# Stepwise replacements in a nanobody against a HicA family toxin

The target was a type II toxin-antitoxin system HicA family toxin from the Parcubacteria group.

Target sequence: MPEEDKIQRKELWRSLNNVRQGDWEKAGKRLGLDVFRYYGKGDHYVIRDPAYPDPSDYRGLITTVDKALNKISNQKIFKQILNCGIPEDNIWRALKMLK

Starting nanobody, numbered sequentially along the chain: QVQLVESGGGLVQAGGSLRLSCAASRSDYSMFRVGWYRQAPGKQRELVADIRSNRGINYADSVKGRFTIARDNAKNTAYLQMNSLKPEDTAVYYCNAWVIYGFALFLWGQGTQVTVSS

The two are predicted to dock like this:
């Protein structure tokens, strides 16, 4: 990865404080993830791995996206999606933060 | 249109071996996560093994030491080598993959039957 791209990725990582709940919903759908809004556990979104279509299968849960987000919670969400094996830059593009 | 195509299933005696293959129908697509799942009658589909770009290889406990997942990036193909097969390995085996063709797609194969007789 060129040095300029490494600098850009650091800037993007710091900018995750600006990502809202709706941005994650849209990014999840663009990535082909299963995105549900859950009222039974508070008002939040659940992002699930489509390899586990049964909602009761705990192995399919990637993350929850609460209404109150900050940089740390957004960085955690990003890492949890990354851990599914999705390439980092595909996540940035799904967030509309990288072209 | 891209499809995943499984092959290599069949009937085998307990203790035998089979090698499953999973290939994208087009070679210009990249697979960045590939997994094998299985579903026995009356049971939920379960993970057998996967390869993830950032986490390496995972195996279900029931197949560790007997099954090996491998990937040939040049052929855009993944393999599941199944050794020391047991009757409880009987199931339809499915591959899935995340592929890139302008955008990310999550695809399932059609499935291939594996039957292990005692």
């Amino acid at each position: 990865m060129p040095e300029e791209d490494k600098i850009q990725r650091k800037e993007l990582w710091r900018s995750l404080n600006n990502v809202r709940q709706g941005d994650w919903e849209k990014a999840g759908k663009r990535l082909g993830l299963d995105v549900f809004r859950y009222y039974g556990k508070g008002d939040h979104y659940v992002i699930r791995d489509p390899a586990y279509p049964d909602p009761s299968d705990y192995r399919g849960l990637i993350t929850t996206v609460d209404k109150a987000l900050n940089k740390i919670s957004n960085q955690k969400i990003f890492k949890q999606i990354l851990n599914c094996g999705i390439p980092e830059d595909n996540i940035w593009r799904a967030l509309k933060m990288l072209k | 249109q891209v499809q995943l195509v499984e092959s290599g299933g069949g009937l085998v005696q307990a203790g035998g071996s089979l090698r499953l293959s999973c290939a994208a129908s087009r070679s210009d697509y990249s697979m960045f996560r590939v997994g094998w799942y299985r579903q026995a009658p009356g049971k939920q589909r379960e993970l057998v093994a996967d390869i993830r770009s950032n986490r390496g290889i995972n195996y279900a406990d029931s197949v560790k030491g007997r099954f090996t997942i491998a990937r040939d990036n040049a052929k855009n193909t993944a393999y599941l080598q199944m050794n020391s097969l047991k009757p409880e390995d009987t199931a339809v085996y499915y591959c899935n993959a995340w592929v890139i063709y302008g955008f990310a797609l999550f695809l399932w194969g059609q499935g291939t039957q594996v039957t292990v007789s005692s």

None of these binders was made or assayed; all structures and binding effects are predictions.

## Step 1: Asn54→Trp + Trp98→Asn + Ala104→Gln

The binder's Asn54 hydrogen-bonded to the backbone of target Leu82, and its Ala104 grazed target Arg30 and Leu31. Its Trp98, in CDR3, lay against target Leu31, Gly32, Leu33, Pro50 and Ile86.

Together, these replacements seemed to hurt predicted binding, and the starting design remained the running best. No reliable complex emerged. A small polar asparagine probably covered the hydrophobic patch poorly, although its effect was not isolated.

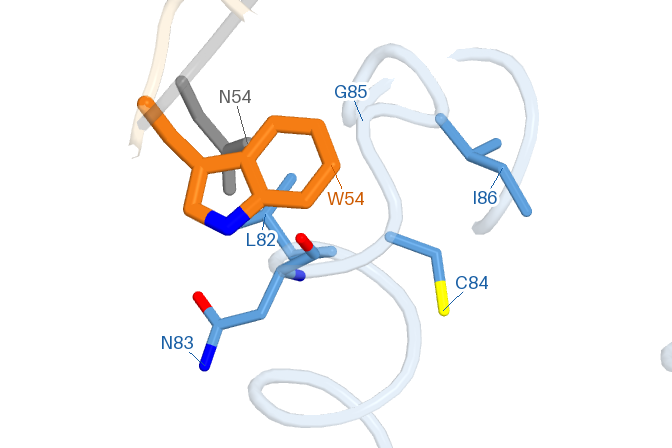
Asn54→Trp near target Leu82 to Ile86, with the variant overlaid on the earlier pose, the old side chain gray, the new one orange and target residues blue. Throughout, dashed lines are the polar contacts of just the one model drawn; only those that persist from model to model count as bonds in the text.

## Step 2: Phe32→Pro + Ser53→Asn + Phe106→Met

The binder's Phe32 rested on target Pro87, its Ser53 hydrogen-bonded to the backbone of target Gly85, and its Phe106 covered target Pro50 and Ala51.

With these replacements introduced, predicted affinity fell, and they were dropped. The binding position was uncertain. Proline may have distorted CDR1, or flexible methionine may have fitted less well than a flat ring.

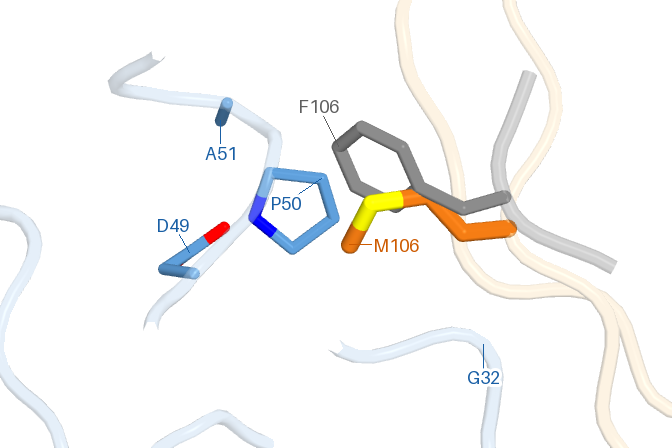
Phe106→Met beside target Asp49, Pro50 and Ala51.

## Step 3: Gly56→Arg + Phe103→Leu

Neither Gly56 in the binder's CDR2 nor Phe103 in its CDR3 touched the target consistently.

Compared with the running best, this variant was predicted to bind tighter, and it took over. Arg56 lay along target Asn83, hydrogen-bonding to its side chain and backbone, while Leu103 met target Arg30. Binder Tyr37 also gained a hydrogen bond to target Tyr52. Arginine's reach and hydrogen-bond donors plausibly helped, as might leucine's nonpolar contact with the stem of the target arginine.

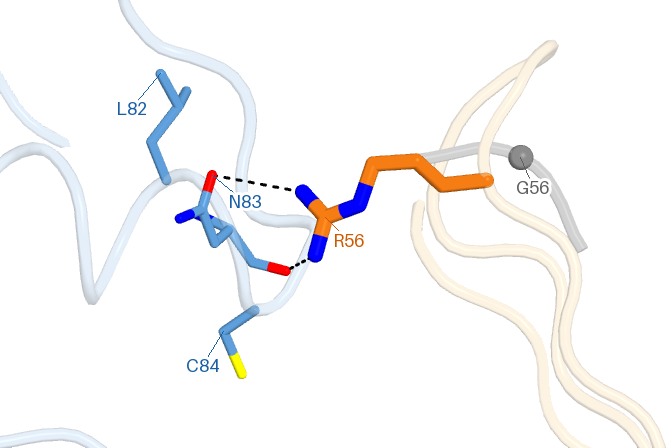
Gly56→Arg beside target Leu82, Asn83 and Cys84.

## Step 4: Trp98→Phe

In the running best, Trp98 hydrogen-bonded to the backbone of target Leu31 and nestled against target Leu33, Pro50, Cys84 and Ile86.

The variant behaved as a severely compromised binder in the model and was discarded. It had no dependable pose. Phenylalanine is smaller and lacks the indole NH, which suggested that this particular design relied on tryptophan's hydrogen bond or bulk.

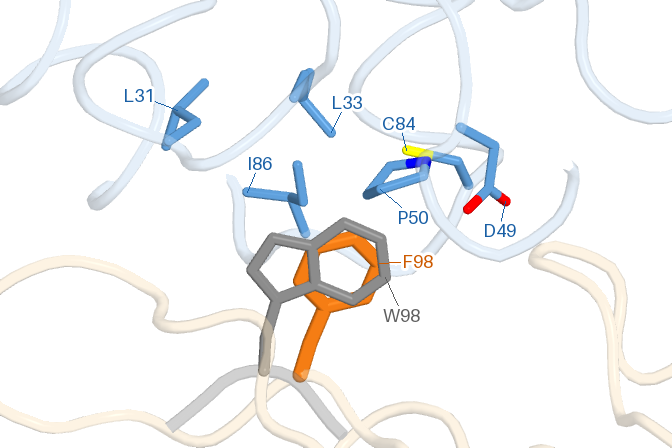
Trp98→Phe among target Leu31, Leu33, Pro50 and Ile86.

## Step 5: Ile100→Asn + Phe106→Trp

The binder's Ile100 leaned on target Asn90, and its Phe106 on target Pro50 and Ala51.

The predicted consequence for complex formation was a large loss, so neither replacement was kept. No trustworthy structure showed why. Tryptophan may have been too large for the Pro50 and Ala51 surface, though asparagine could also have contributed.

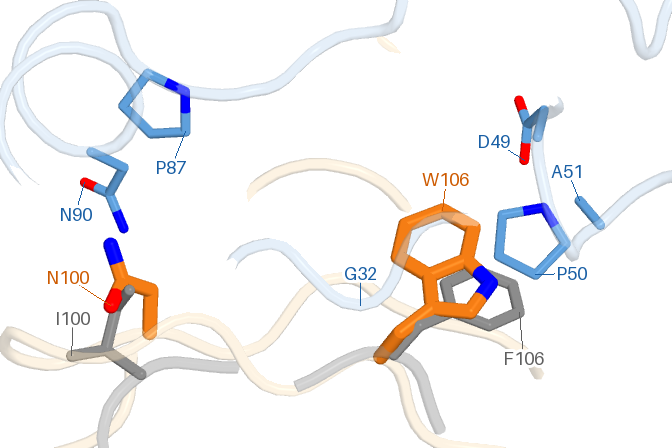
Phe106→Trp and Ile100→Asn with target Pro50, Ala51, Pro87 and Asn90.

## Step 6: Arg52→Lys + Arg56→Asn + Trp98→Phe

The binder's Arg52 only brushed target Asp49, Asn83, Cys84 and Gly85. Its Arg56 held target Asn83, and its Trp98 occupied the hydrophobic patch while bonding to the backbone of target Leu31.

This set seemed to hurt predicted binding badly and was rejected. The variant could not be placed with confidence. Trp98→Phe had already been damaging alone in this background, so little could be inferred about the arginines.

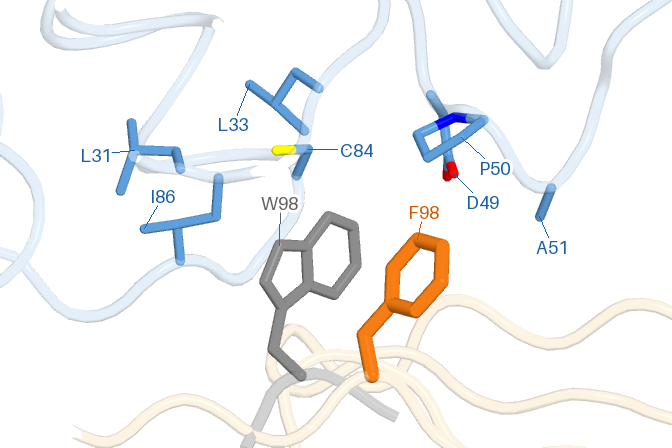
Trp98→Phe surrounded by target Leu31, Leu33, Pro50, Cys84 and Ile86.

## Step 7: Arg52→Lys + Asn96→Tyr

The binder's Arg52 sat loosely by target Asp49 and Asn83 to Gly85, while its Asn96 scarcely reached target Ala51.

With this pair introduced, predicted affinity fell, leaving the running best unchanged. Lys52 settled against target Cys84 and Gly85, and Tyr96 against target Ala51. However, binder Tyr37 let go of target Tyr52 and bonded to the Ala51 backbone instead, while binder Arg33 lost its packing on target Gly85. The new contacts apparently did not repay the disturbance to their neighbors.

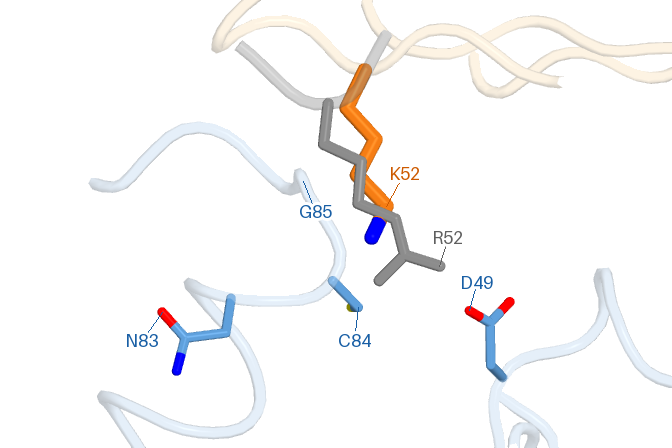
Arg52→Lys near target Asp49, Asn83, Cys84 and Gly85.

## Step 8: Arg33→Ala + Ile100→Leu + Leu103→Phe

Arg33, in the binder's CDR1, formed a salt bridge with target Asp49, hydrogen-bonded to the backbone of target Cys84 and lay against Cys84 and Gly85. The binder's Ile100 touched target Asn90, and its Leu103 touched target Arg30.

Against the running best, this variant was predicted to bind far more weakly and was set aside. No credible pose was found. Alanine can supply neither arginine's charge nor its hydrogen bond, making it the likeliest cause.

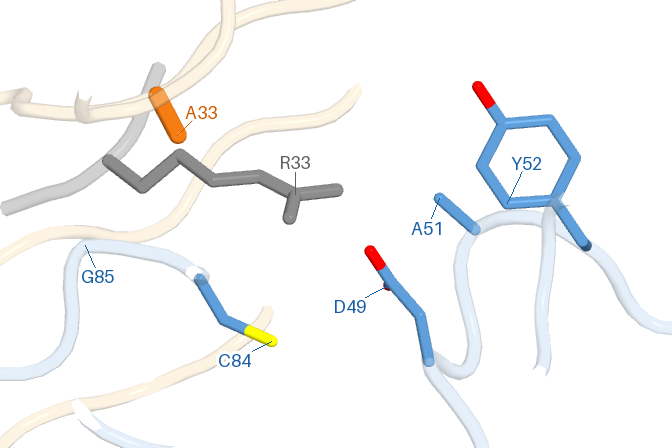
Arg33→Ala near target Asp49, Cys84 and Gly85.

## Step 9: Ile100→Thr

The binder's Ile100 rested against target Asn90.

In the model, the variant behaved much like the running best, which stayed in place. Thr100 only skimmed Asn90, and binder Leu103 lost contact with target Arg30. Those contacts apparently contributed little, and threonine preserved isoleucine's branched shape.

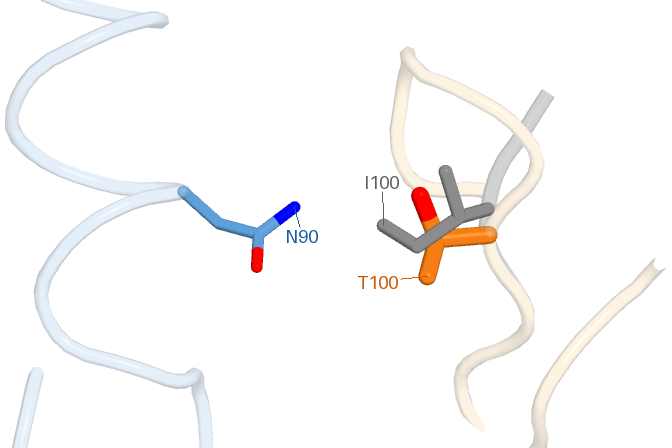
Ile100→Thr beside target Asn90.

## Step 10: Phe32→Tyr + Arg52→Asp + Leu103→Tyr

The binder's Phe32 contacted target Pro87 and its Leu103 contacted target Arg30, while its Arg52 hovered near target Asp49.

The computed effect on complex formation was a large loss, and the set was dropped. The pose was unresolved. Aspartate at position 52 may have repelled target Asp49, though either tyrosine might also have caused crowding.

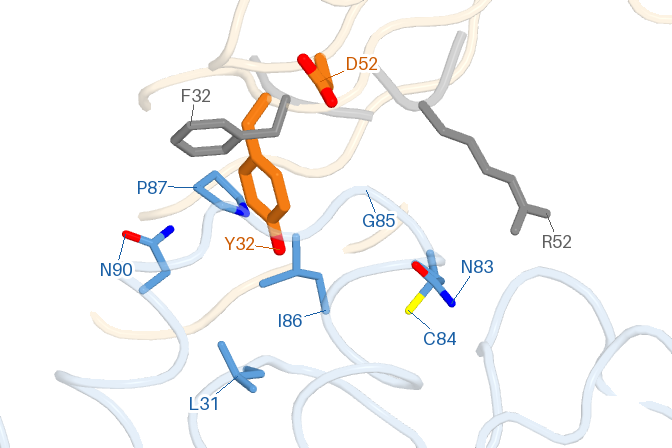
Phe32→Tyr and Arg52→Asp with target Asn83 to Pro87.

## Step 11: Phe32→Leu + Arg33→Lys + Arg52→Ser

The binder's Phe32 lay on target Pro87. Its Arg33 bridged target Asp49 and the Cys84 backbone, with its Arg52 lightly touching the same area.

These replacements seemed very harmful to predicted binding and were not retained. No convincing complex formed. Lysine kept the charge at position 33 but may have been unable to hold both partners as arginine's broad guanidinium group did; the other replacements left this uncertain.

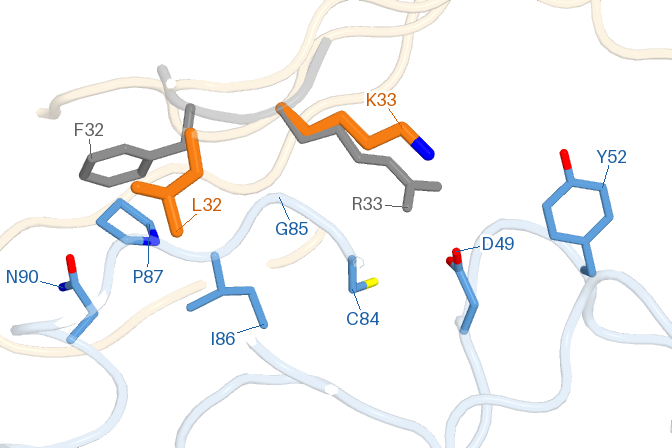
Arg33→Lys and Phe32→Leu near target Asp49, Cys84 and Pro87, with the variant overlaid on the earlier pose.

## Step 12: Arg33→Glu + Arg52→Gly + Phe106→Tyr

The binder's Arg33 paired with target Asp49, its Arg52 lay close by, and its Phe106 covered target Pro50 and Ala51.

With these introduced, predicted affinity fell steeply, and the running best stood. The modelled placement was unreliable. Removing both positive charges and putting an acid opposite Asp49 probably turned attraction into repulsion.

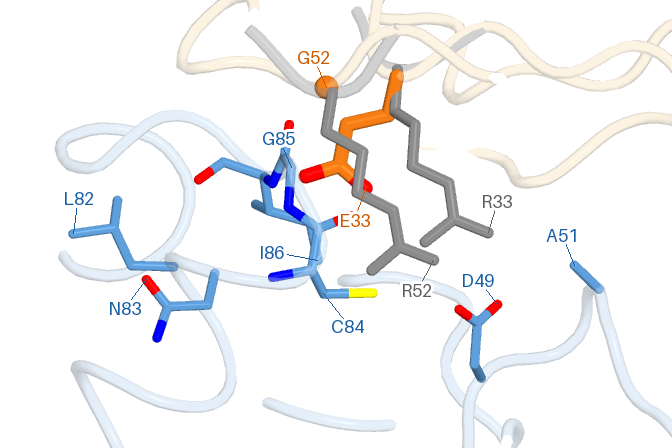
Arg33→Glu and Arg52→Gly near target Asp49 and Cys84, with the variant overlaid on the earlier pose.

## Step 13: Arg52→Tyr + Arg56→Ser + Leu103→His

The binder's Arg52 skirted target Asp49, its Arg56 hydrogen-bonded to target Asn83, and its Leu103 leaned on target Arg30.

Relative to the running best, the variant was expected to bind much more weakly and was discarded. Its pose remained doubtful. Serine was probably too short to hold Asn83, but all three replacements could share the blame.

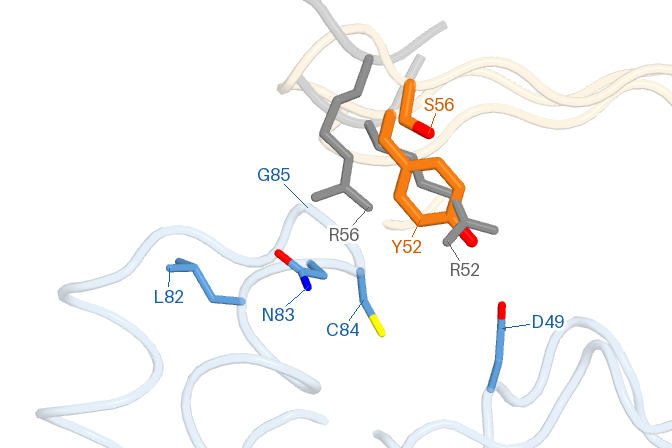
Arg52→Tyr and Arg56→Ser near target Asp49, Asn83 and Cys84.

## Step 14: Phe32→Ser

The ring of the binder's Phe32 sat against target Pro87.

The variant behaved as a greatly improved binder in the model and became the running best. Ser32 still touched Pro87 and added a hydrogen bond to the backbone of target Gly85. Binder Arg52 bonded to the backbone of target Asn83, binder Ile100 met Pro87, and the backbone of binder Gly102 bonded to target Asn90. Packing against target Arg30 and Leu31 by binder Leu103 and Ala104 was lost. A small polar residue probably let the loops settle better against the target's exposed backbone.

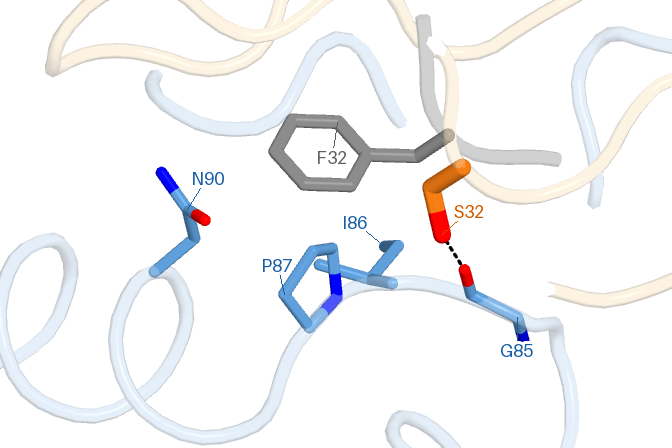
Phe32→Ser beside target Gly85, Ile86 and Pro87.

## Step 15: Val34→Ala + Trp98→Phe + Ile100→Thr

The binder's Val34 had no stable target contact, and its Ile100 touched target Pro87. Its Trp98 lay against target Leu31, Leu33, Pro50 and Ile86, now without the hydrogen bond.

This combination seemed to help predicted binding and was carried forward. Phe98 retained Leu33, Pro50 and Ile86, Thr100 grazed target Asn90, and Ala34 made no steady contact. Binder Arg52 gained a salt bridge with target Asp49, although it and binder Ser32 lost their hydrogen bonds to the target backbone.

Unlike in step 4, phenylalanine had no indole hydrogen bond to replace, which may explain its acceptance. Ala34 might also have allowed repacking, so no single replacement could be credited.

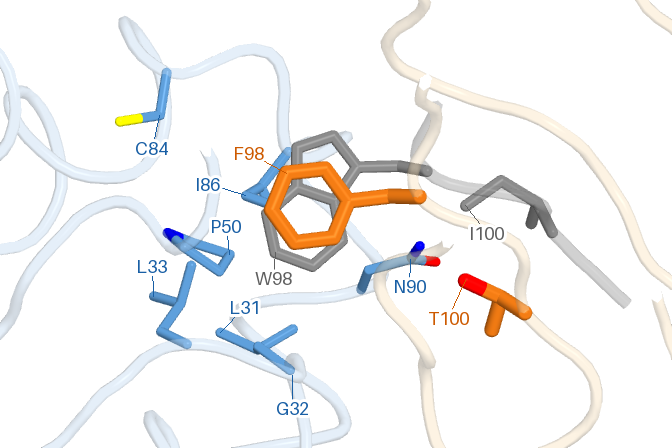
Trp98→Phe and Ile100→Thr with target Leu33, Pro50, Ile86 and Asn90.

## Step 16: Ser30→Arg + Asn54→Glu + Tyr101→Arg

In the running best, none of the binder's Ser30, Asn54 and Tyr101 touched the target steadily.

With these introduced, predicted affinity rose, and the variant became the running best. The new side chains made no steady contact either, and binder Trp108 lost its contact with target Ala51. The contacts did not explain the gain.

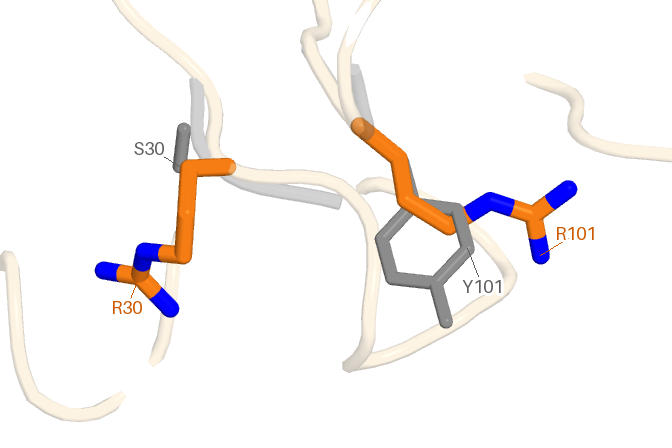
Ser30→Arg and Tyr101→Arg, with no target residue close enough to be drawn.

## The overall best design

The best design combined steps 3, 14, 15 and 16. It had a confidently modelled interface and was predicted to bind far better than the start.

Final sequence: QVQLVESGGGLVQAGGSLRLSCAASRSDYRMSRAGWYRQAPGKQRELVADIRSERRINYADSVKGRFTIARDNAKNTAYLQMNSLKPEDTAVYYCNAFVTRGLALFLWGQGTQVTVSS

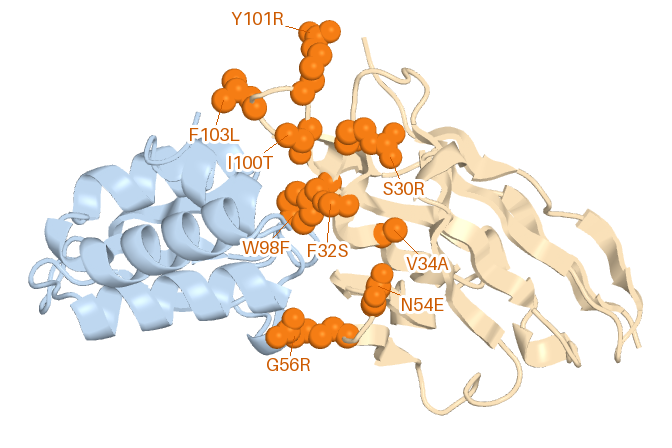
The final complex, with the target pale blue, the binder pale orange and side chains differing from the start as orange spheres.

## What this target wants from a binder

The predictions favored arginines at binder positions 33 and 52, both pairing with target Asp49, and at 56, hydrogen-bonding to target Asn83. Arg33 also held the backbone of target Cys84. Every variant that replaced one of these arginines fared worse, though always alongside other changes. Acidic residues near Asp49 looked especially unsuitable.

The nonpolar surface favored rings: binder position 98 over target Leu33, Pro50 and Ile86, Phe106 over target Pro50 and Ala51, and Tyr37 against target Tyr52. Binder Leu103 and Ala104 completed the edge at target Arg30 and Leu31.

Beside target Pro87, the predictions preferred small, polar serine to phenylalanine at binder position 32, the clearest gain from a single replacement. Position 100 accepted isoleucine or threonine. The results argued against adding bulk merely to make contacts, and against shrinking Trp98 while its indole was hydrogen-bonded to the target.